Refining a minibinder for UreF, swap by swap

The target was the bacterial urease accessory protein UreF, and the binder was an 85-residue minibinder.

Target sequence: MDSQALLRLLQLASPALPVGAYAYSEGLEFLIQTEQITTADALKNWITAELRIGAIRVDAAIVIRAYQAQVRGDSTSIESWNHWLTAARDGEALRQQSLQMGRSLWQLFCDLEPETQNFNPQEFHHFAVAFGRVAGAWQIELGPAILGFLQSWTSNLINAGVKLIPLGQTQGQRLLLALHQPITQACAEILRLKDEQLDNCSWGLSLAVMGHETLYSRLFRS

Starting binder sequence: MLKKIAEKLLELFKKYYPDLPNPEEAVEVALKAYEERQPEIEKYKPGQPAILAINMKYFIVAILVKEGKIDPESVKIPIEELLKD

Structure prediction before any mutation:
Amino acid sequence: MDSQALLRLLQLASPALPVGAYAYSEGLEFLIQTEQITTADALKNWITAELRIGAIRVDAAIVIRAYQAQVRGDSTSIESWNHWLTAARDGEALRQQSLQMGRSLWQLFCDLEPETQNFNPQEFHHFAVAFGRVAGAWQIELGPAILGFLQSWTSNLINAGVKLIPLGQTQGQRLLLALHQPITQACAEILRLKDEQLDNCSWGLSLAVMGHETLYSRLFRS
Amino acid sequence: MLKKIAEKLLELFKKYYPDLPNPEEAVEVALKAYEERQPEIEKYKPGQPAILAINMKYFIVAILVKEGKIDPESVKIPIEELLKD
Repeated sequence: MDSQALLRLLQLASPALPVGAYAYSEGLEFLIQTEQITTADALKNWITAELRIGAIRVDAAIVIRAYQAQVRGDSTSIESWNHWLTAARDGEALRQQSLQMGRSLWQLFCDLEPETQNFNPQEFHHFAVAFGRVAGAWQIELGPAILGFLQSWTSNLINAGVKLIPLGQTQGQRLLLALHQPITQACAEILRLKDEQLDNCSWGLSLAVMGHETLYSRLFRS
Repeated sequence: MLKKIAEKLLELFKKYYPDLPNPEEAVEVALKAYEERQPEIEKYKPGQPAILAINMKYFIVAILVKEGKIDPESVKIPIEELLKD
């Protein structure tokens, strides 16, 4: 990967990017508050499970599809996958958060790239779609782009854990380092997913959609 | 367990989307996807049939939306139907 593409990826995946928090923290915050996640090891196991079978697996698969559609100029596919994510994310709060982050990222990209006047800076896409489009437009290699997407998401959850459990700052960095192998493995598998394989099993998404005491009881009975 | 969930979901899609042609195809795609992943799902989140039903339902809706058969803003199956089992 050339130096410009690397620097663009480091910028795009940076926690300093002014797009708001990438938050699946509703599920994580709830689990911390109810003392289901109280240690670094428990947080590591939660993040690993989400990478393997959770909603972030599907989000990353959509980043791939938005990237490819952007590179080939296929706006129909971009809209189709955006609609797919809206349907898959039927919780209104999660939908609005993802759309607001995506709009913020896309607006920022358009401001940074004034020569892209064919792009509408008011486009209203999910964050995963916007991320894939920017990575494609910036000619970031696809594999690294997905690693950066997963790393950014992981880092945001670790930062929430540092604040909420709490964890020490060094514990948080040790945890992120320990998750490099799970992130790399998830990336390789997500790159191979077919459209028919975009299933997930996510506690955070289900909890946010339901808000039901009954579902909570079923999930946490032994 | 997955086959029972798929059968219930098919009944619910027929009930709440009566004009939807061939919902069986989308349900079958979802069932195959979850069956392929079942060992890994059980490793990380064992014994969660309500979670599976909810996630399978949204996957089926997403398939149907991508095929242009359902409006992405249209949510017709009440969550309570998924909780009854």

Nothing here was measured at the bench: every structure, contact and binding outcome was computed.

The first mutant, I51A/F59R, was predicted to bind UreF far worse than the incumbent, meaning the best design so far, here the starting one. The incumbent stayed. Both positions lie on the binder's helix 3, where I51 touched the target's S206 and F59 lay against the target's W84, L198 and D199. With both swaps in, the model could not settle on a reliable placement. One likely reason is that R59 put a charge where an aromatic ring had met W84 and L198, but the I51A swap was not tested apart from it.

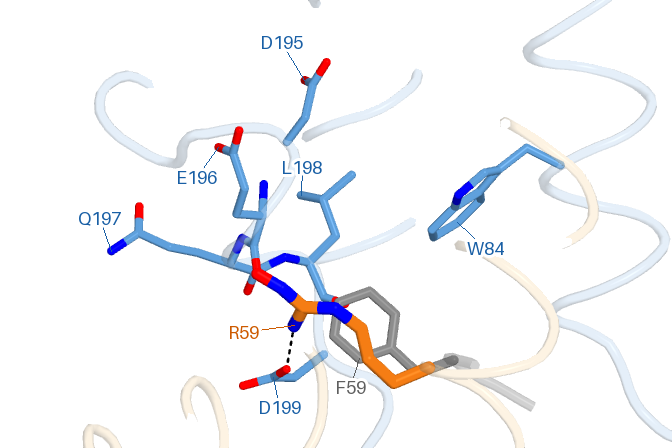
F59R beside the target's W84, L198 and D199, with the old side chain in gray, the new one in orange and the target's residues in blue. Each close-up shows one of several predicted models, with close polar atoms joined by dashes; the discussion ignores those that don't recur across predictions.

With K45R/Y58F made, the binder was predicted to bind the target better, and this mutant became the incumbent. In the loop after helix 2, R45 kept K45's salt bridge with the target's E50 and its contacts with I53, C201 and W203, but lost a hydrogen bond to the backbone of C201. On helix 3, F58 kept Y58's contacts with the target's A88, D90 and V209 and added L205. Losing the polar hydroxyl may have suited L205 and V209, though the two swaps were not separated.

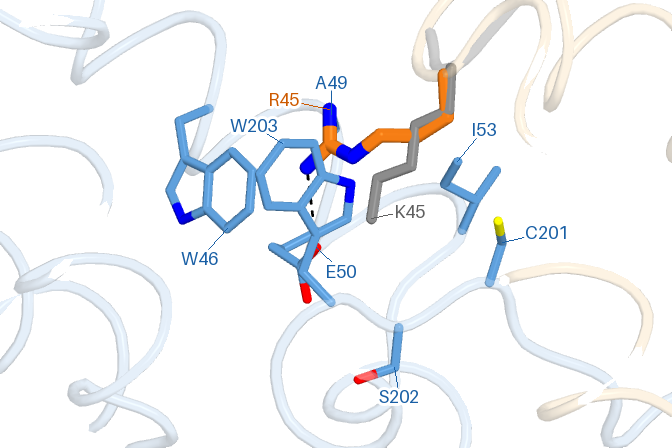
K45R near the target's E50, I53, C201 and W203.

The R37D/L83N mutant was predicted to bind far less avidly than the incumbent, which was kept. R37, on helix 2, had formed a salt bridge with the target's D199 and a hydrogen bond to the backbone of R52, despite sitting close to the like-charged R57. L83, on helix 4, had touched the target's R218 and hydrogen-bonded to it through its own backbone. The mutant had no dependable pose. D37 would have replaced attraction to D199 with repulsion, a plausible cause, but L83N may have contributed.

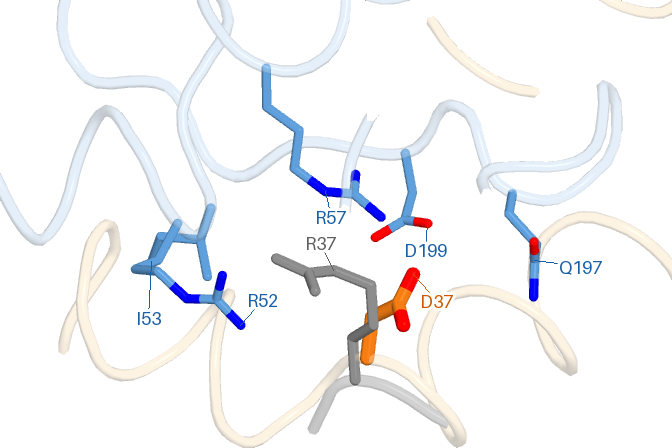
R37D laid onto the earlier design's pose, near the target's R52, R57 and D199.

The V65A/I79L mutant was predicted to bind the target better, and it became the incumbent. On helix 3, V65 had rested on the target's H83 and A87, and the smaller A65 made only faint contact with them. On helix 4, I79 had touched the target's V209, whereas L79 reached M210. The unchanged K66 also gained contact with the target's S80. These modest shifts do not clearly explain the gain, and neither swap can claim it alone.

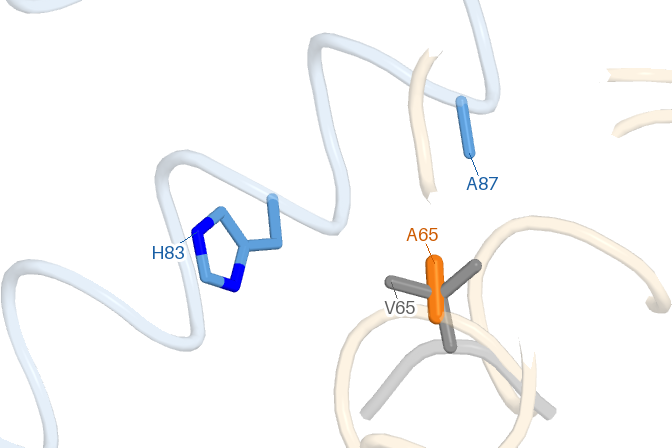
V65A beside the target's H83 and A87.

With E40I/F58Y made, the binder was predicted to bind the target about equally well, so the incumbent was not replaced. On helix 2, I40 still touched the target's R52 and I53 but gave up E40's salt bridge with R52. Y58 gained a hydrogen bond to the target's D90 while losing contact with L205 and V209. The new polar contact may have offset some of the losses, although the pair cannot show how each swap fared.

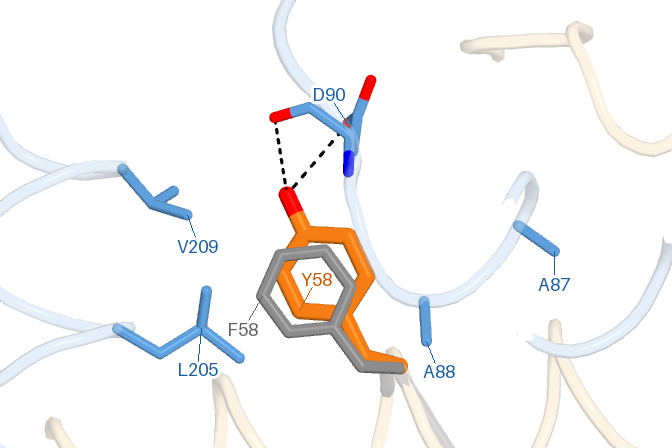
F58Y among the target's A88, D90, L205 and V209.

The Y34H/L83R mutant was expected to bind far less avidly than the incumbent, which stayed in place. On helix 2, Y34 had touched the target's D199 and N200 and hydrogen-bonded to the backbone of N200; H34 kept only D199. R83 still touched the target's M210 and hydrogen-bonded to its backbone, but the link from L83's own backbone to R218 was gone. Elsewhere, I54 gained V209, while R37 lost R57 and L79 lost M210. The lost tyrosine hydrogen bond may have mattered, but R83 also put a positive charge into a region containing R218.

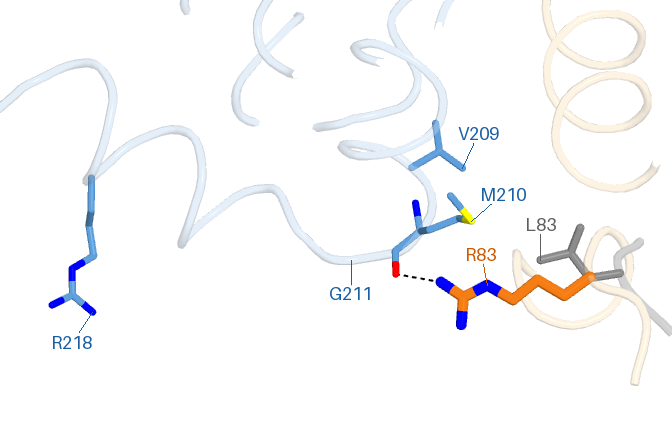
L83R near the target's M210 and R218.

The E36D/F59E mutant was predicted to bind the target far worse, and the incumbent remained. E36, on helix 2, had only grazed the target's Q197, and aspartate keeps its charge. F59 had lain against the target's W84, E196, L198 and D199. The mutant lacked a trustworthy pose. Suspicion falls on E59, whose negative charge would have faced E196 and D199, though the swaps were not tested apart.

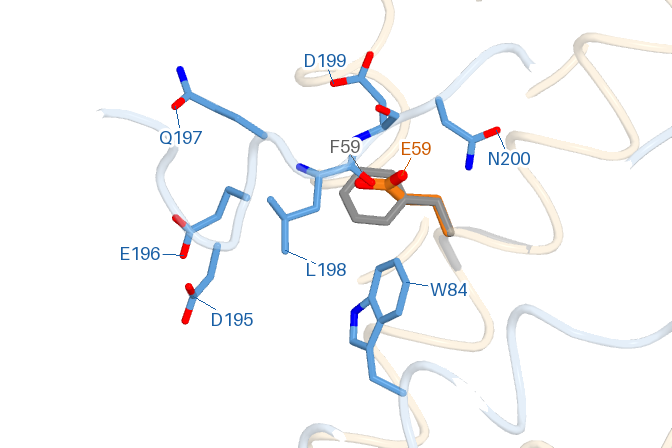
F59E laid onto the earlier design's pose, near the target's W84, E196, L198 and D199.

With Y44F/A62L made, the binder was predicted to bind the target far worse, so the incumbent held. Y44, on helix 2, had touched the target's A49, R52 and I53, and A62, on helix 3, had sat against W84. No convincing placement survived. Y44F removed only a hydroxyl, and Y44 had shown no hydrogen bond to the target; the added bulk of L62 against W84 may have been the greater problem, but this is uncertain.

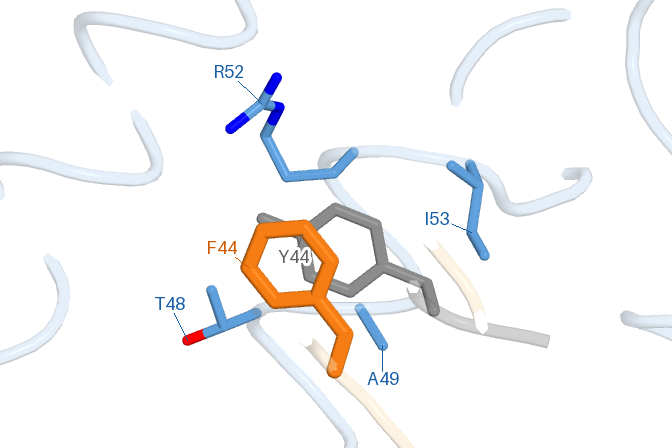
Y44F near the target's A49, R52 and I53.

The A50V/N55L mutant was likely, by prediction, to bind far less avidly than the incumbent, which was retained. Both positions are on helix 3. A50 had scarcely met the target's R218, while N55 had touched N200 and C201 and hydrogen-bonded to S206. The model lost confidence in the pose. Leucine's side chain cannot make that hydrogen bond, a possible reason, though A50V was changed too.

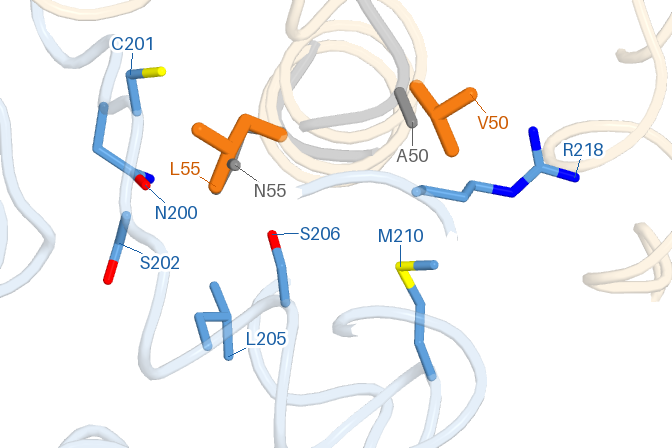
A50V and N55L laid onto the earlier design's pose, near the target's N200, C201, S206 and R218.

The Y44A/F59R mutant was predicted to bind the target far worse, leaving the incumbent unchanged. Y44 had covered the target's A49, R52 and I53, and F59 had met W84, E196, L198 and D199. Again, no placement could be trusted. Both swaps removed an aromatic ring, which probably cost contact; F59R had now failed beside two different partners, but never alone.

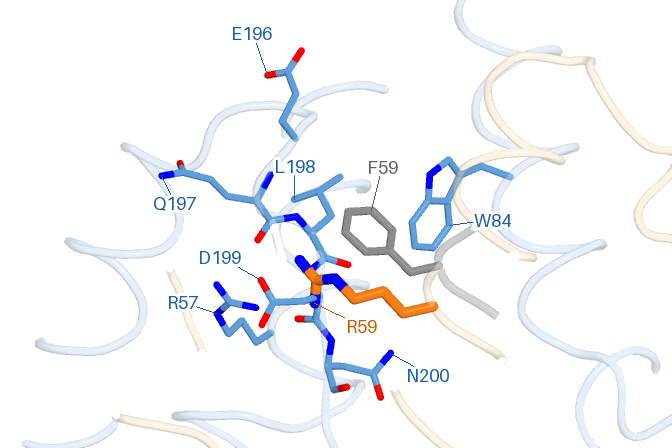
F59R laid onto the earlier design's pose, near the target's W84, E196, L198 and D199.

With Q48R/A62V made, the binder was predicted to bind the target far worse, and the incumbent stayed. Q48, in the loop before helix 3, had touched the target's L219, and A62 had sat against W84. The pose became unreliable. V62, like L62 before it, was bulkier than alanine and may have crowded W84, but R48 also brought a charge towards the greasy L219.

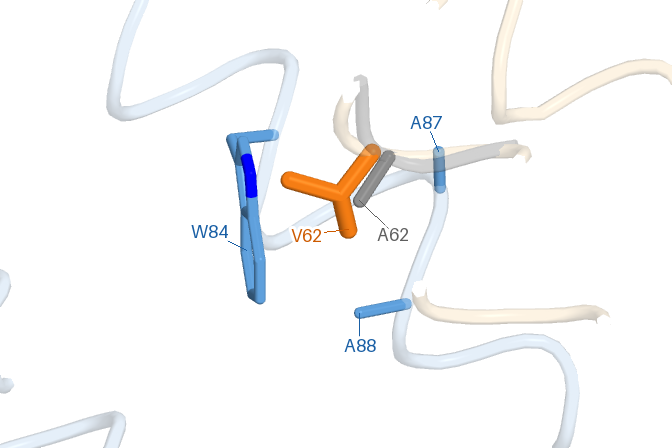
A62V laid onto the earlier design's pose, near the target's W84 and A88.

The Y44M/A62L mutant was predicted to bind far less avidly than the incumbent, which was kept. The contacts at stake were those of Y44 with the target's A49, R52 and I53, and of A62 with W84. Neither could be placed reliably afterwards. Methionine is greasy but not aromatic, which may have hurt, yet L62 was present here as well.

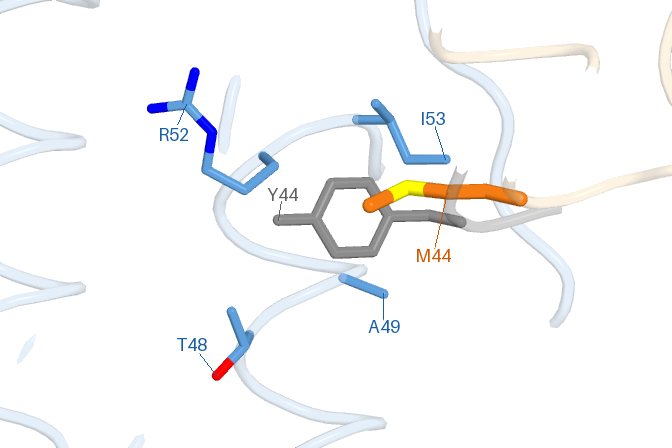
Y44M laid onto the earlier design's pose, near the target's A49, R52 and I53.

The V29Y/A33K mutant was predicted to bind the target far worse, and the incumbent remained. On helix 2, Y29 exchanged V29's contact with the target's E196 for a hydrogen bond to that residue's backbone. K33 only brushed E196, Q197 and D199, despite its opposite charge to the two acids. Elsewhere, R37 lost contact with R57, E40 with R52 and I51 with C201. The two larger side chains may have disturbed the helix's fit.

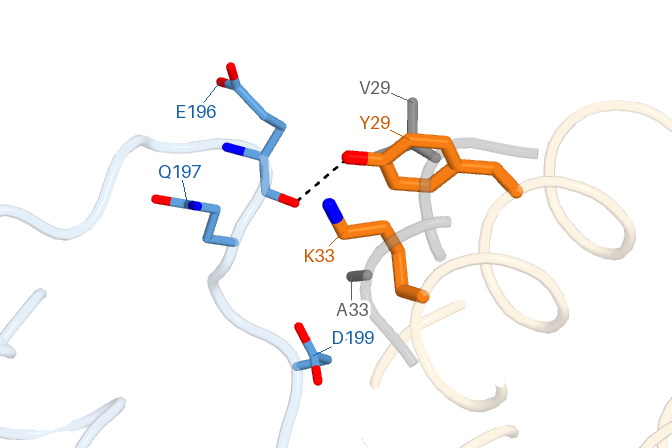
V29Y and A33K near the target's E196, Q197 and D199.

With A65H/K66R made, the binder was predicted to bind the target far worse, so the incumbent was not replaced. A65 had made slight contact with the target's H83 and A87, and K66 had touched S80, W81 and W84. No firm pose remained. Since K66R kept the positive charge, the bulkier H65 is the likelier culprit, though this was not isolated.

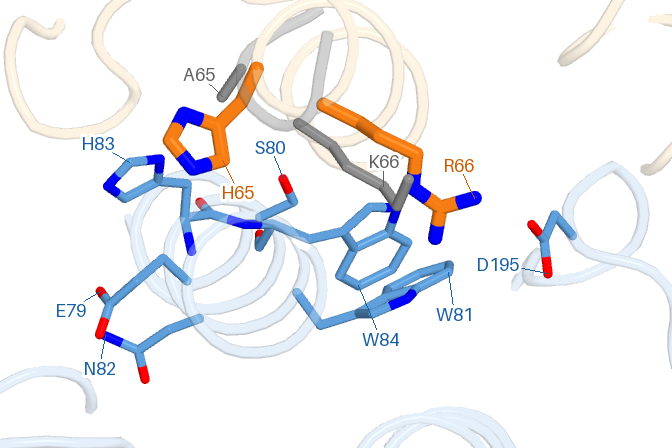
A65H and K66R laid onto the earlier design's pose, near the target's S80, W81, H83 and W84.

The I41V/P72T mutant was predicted to bind less avidly than the incumbent, which stayed. On helix 2, V41 kept I41's contact with the target's C201 and added I53. In the loop before helix 4, T72 kept P72's contact with T86 but lost H83, and I51 lost C201. The more polar threonine may have suited this spot less well, but the drop could belong to either swap.

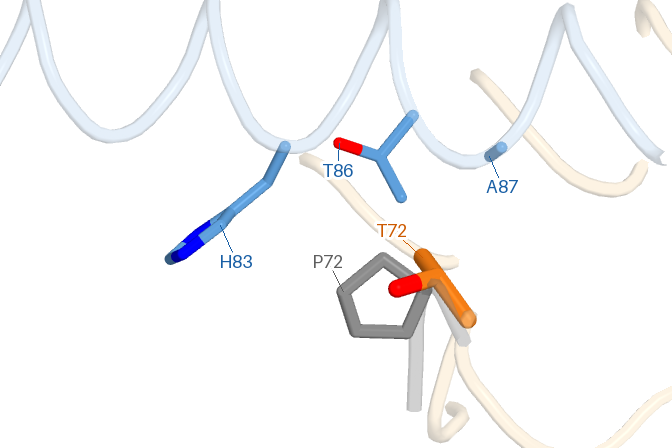
P72T beside the target's H83 and T86.

The best design overall was therefore the starting binder with K45R, Y58F, V65A and I79L, predicted to bind far better than the start.

Final binder sequence: MLKKIAEKLLELFKKYYPDLPNPEEAVEVALKAYEERQPEIEKYRPGQPAILAINMKFFIVAILAKEGKIDPESVKIPLEELLKD

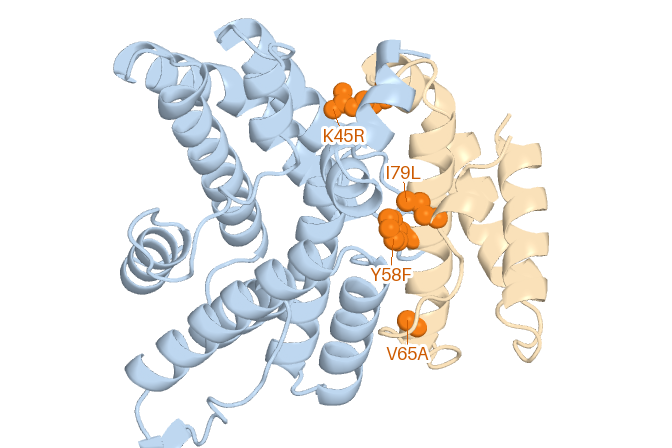
The whole final complex, with UreF in pale blue, the binder in pale orange and the side chains that differ from the start as orange spheres.

For this target, the predictions favored an aromatic residue at 59, against W84 and L198; arginine and glutamate there appeared only in failed mutants. They also favored keeping Y44, since phenylalanine, alanine and methionine all failed, though always with a second swap. Position 58 accepted phenylalanine or tyrosine. Positive side chains suited the acidic spots: R37 by D199, R45 by E50 and K57 by D90. Small residues looked safest at 33, 62 and 65, and greasy ones at 54, 79 and 83, around M210. Y34 and N55 were best left able to hydrogen-bond. The things to avoid were negative charge near E196 and D199, and extra bulk against W84. Because every trial paired two swaps, these remain leanings rather than rules.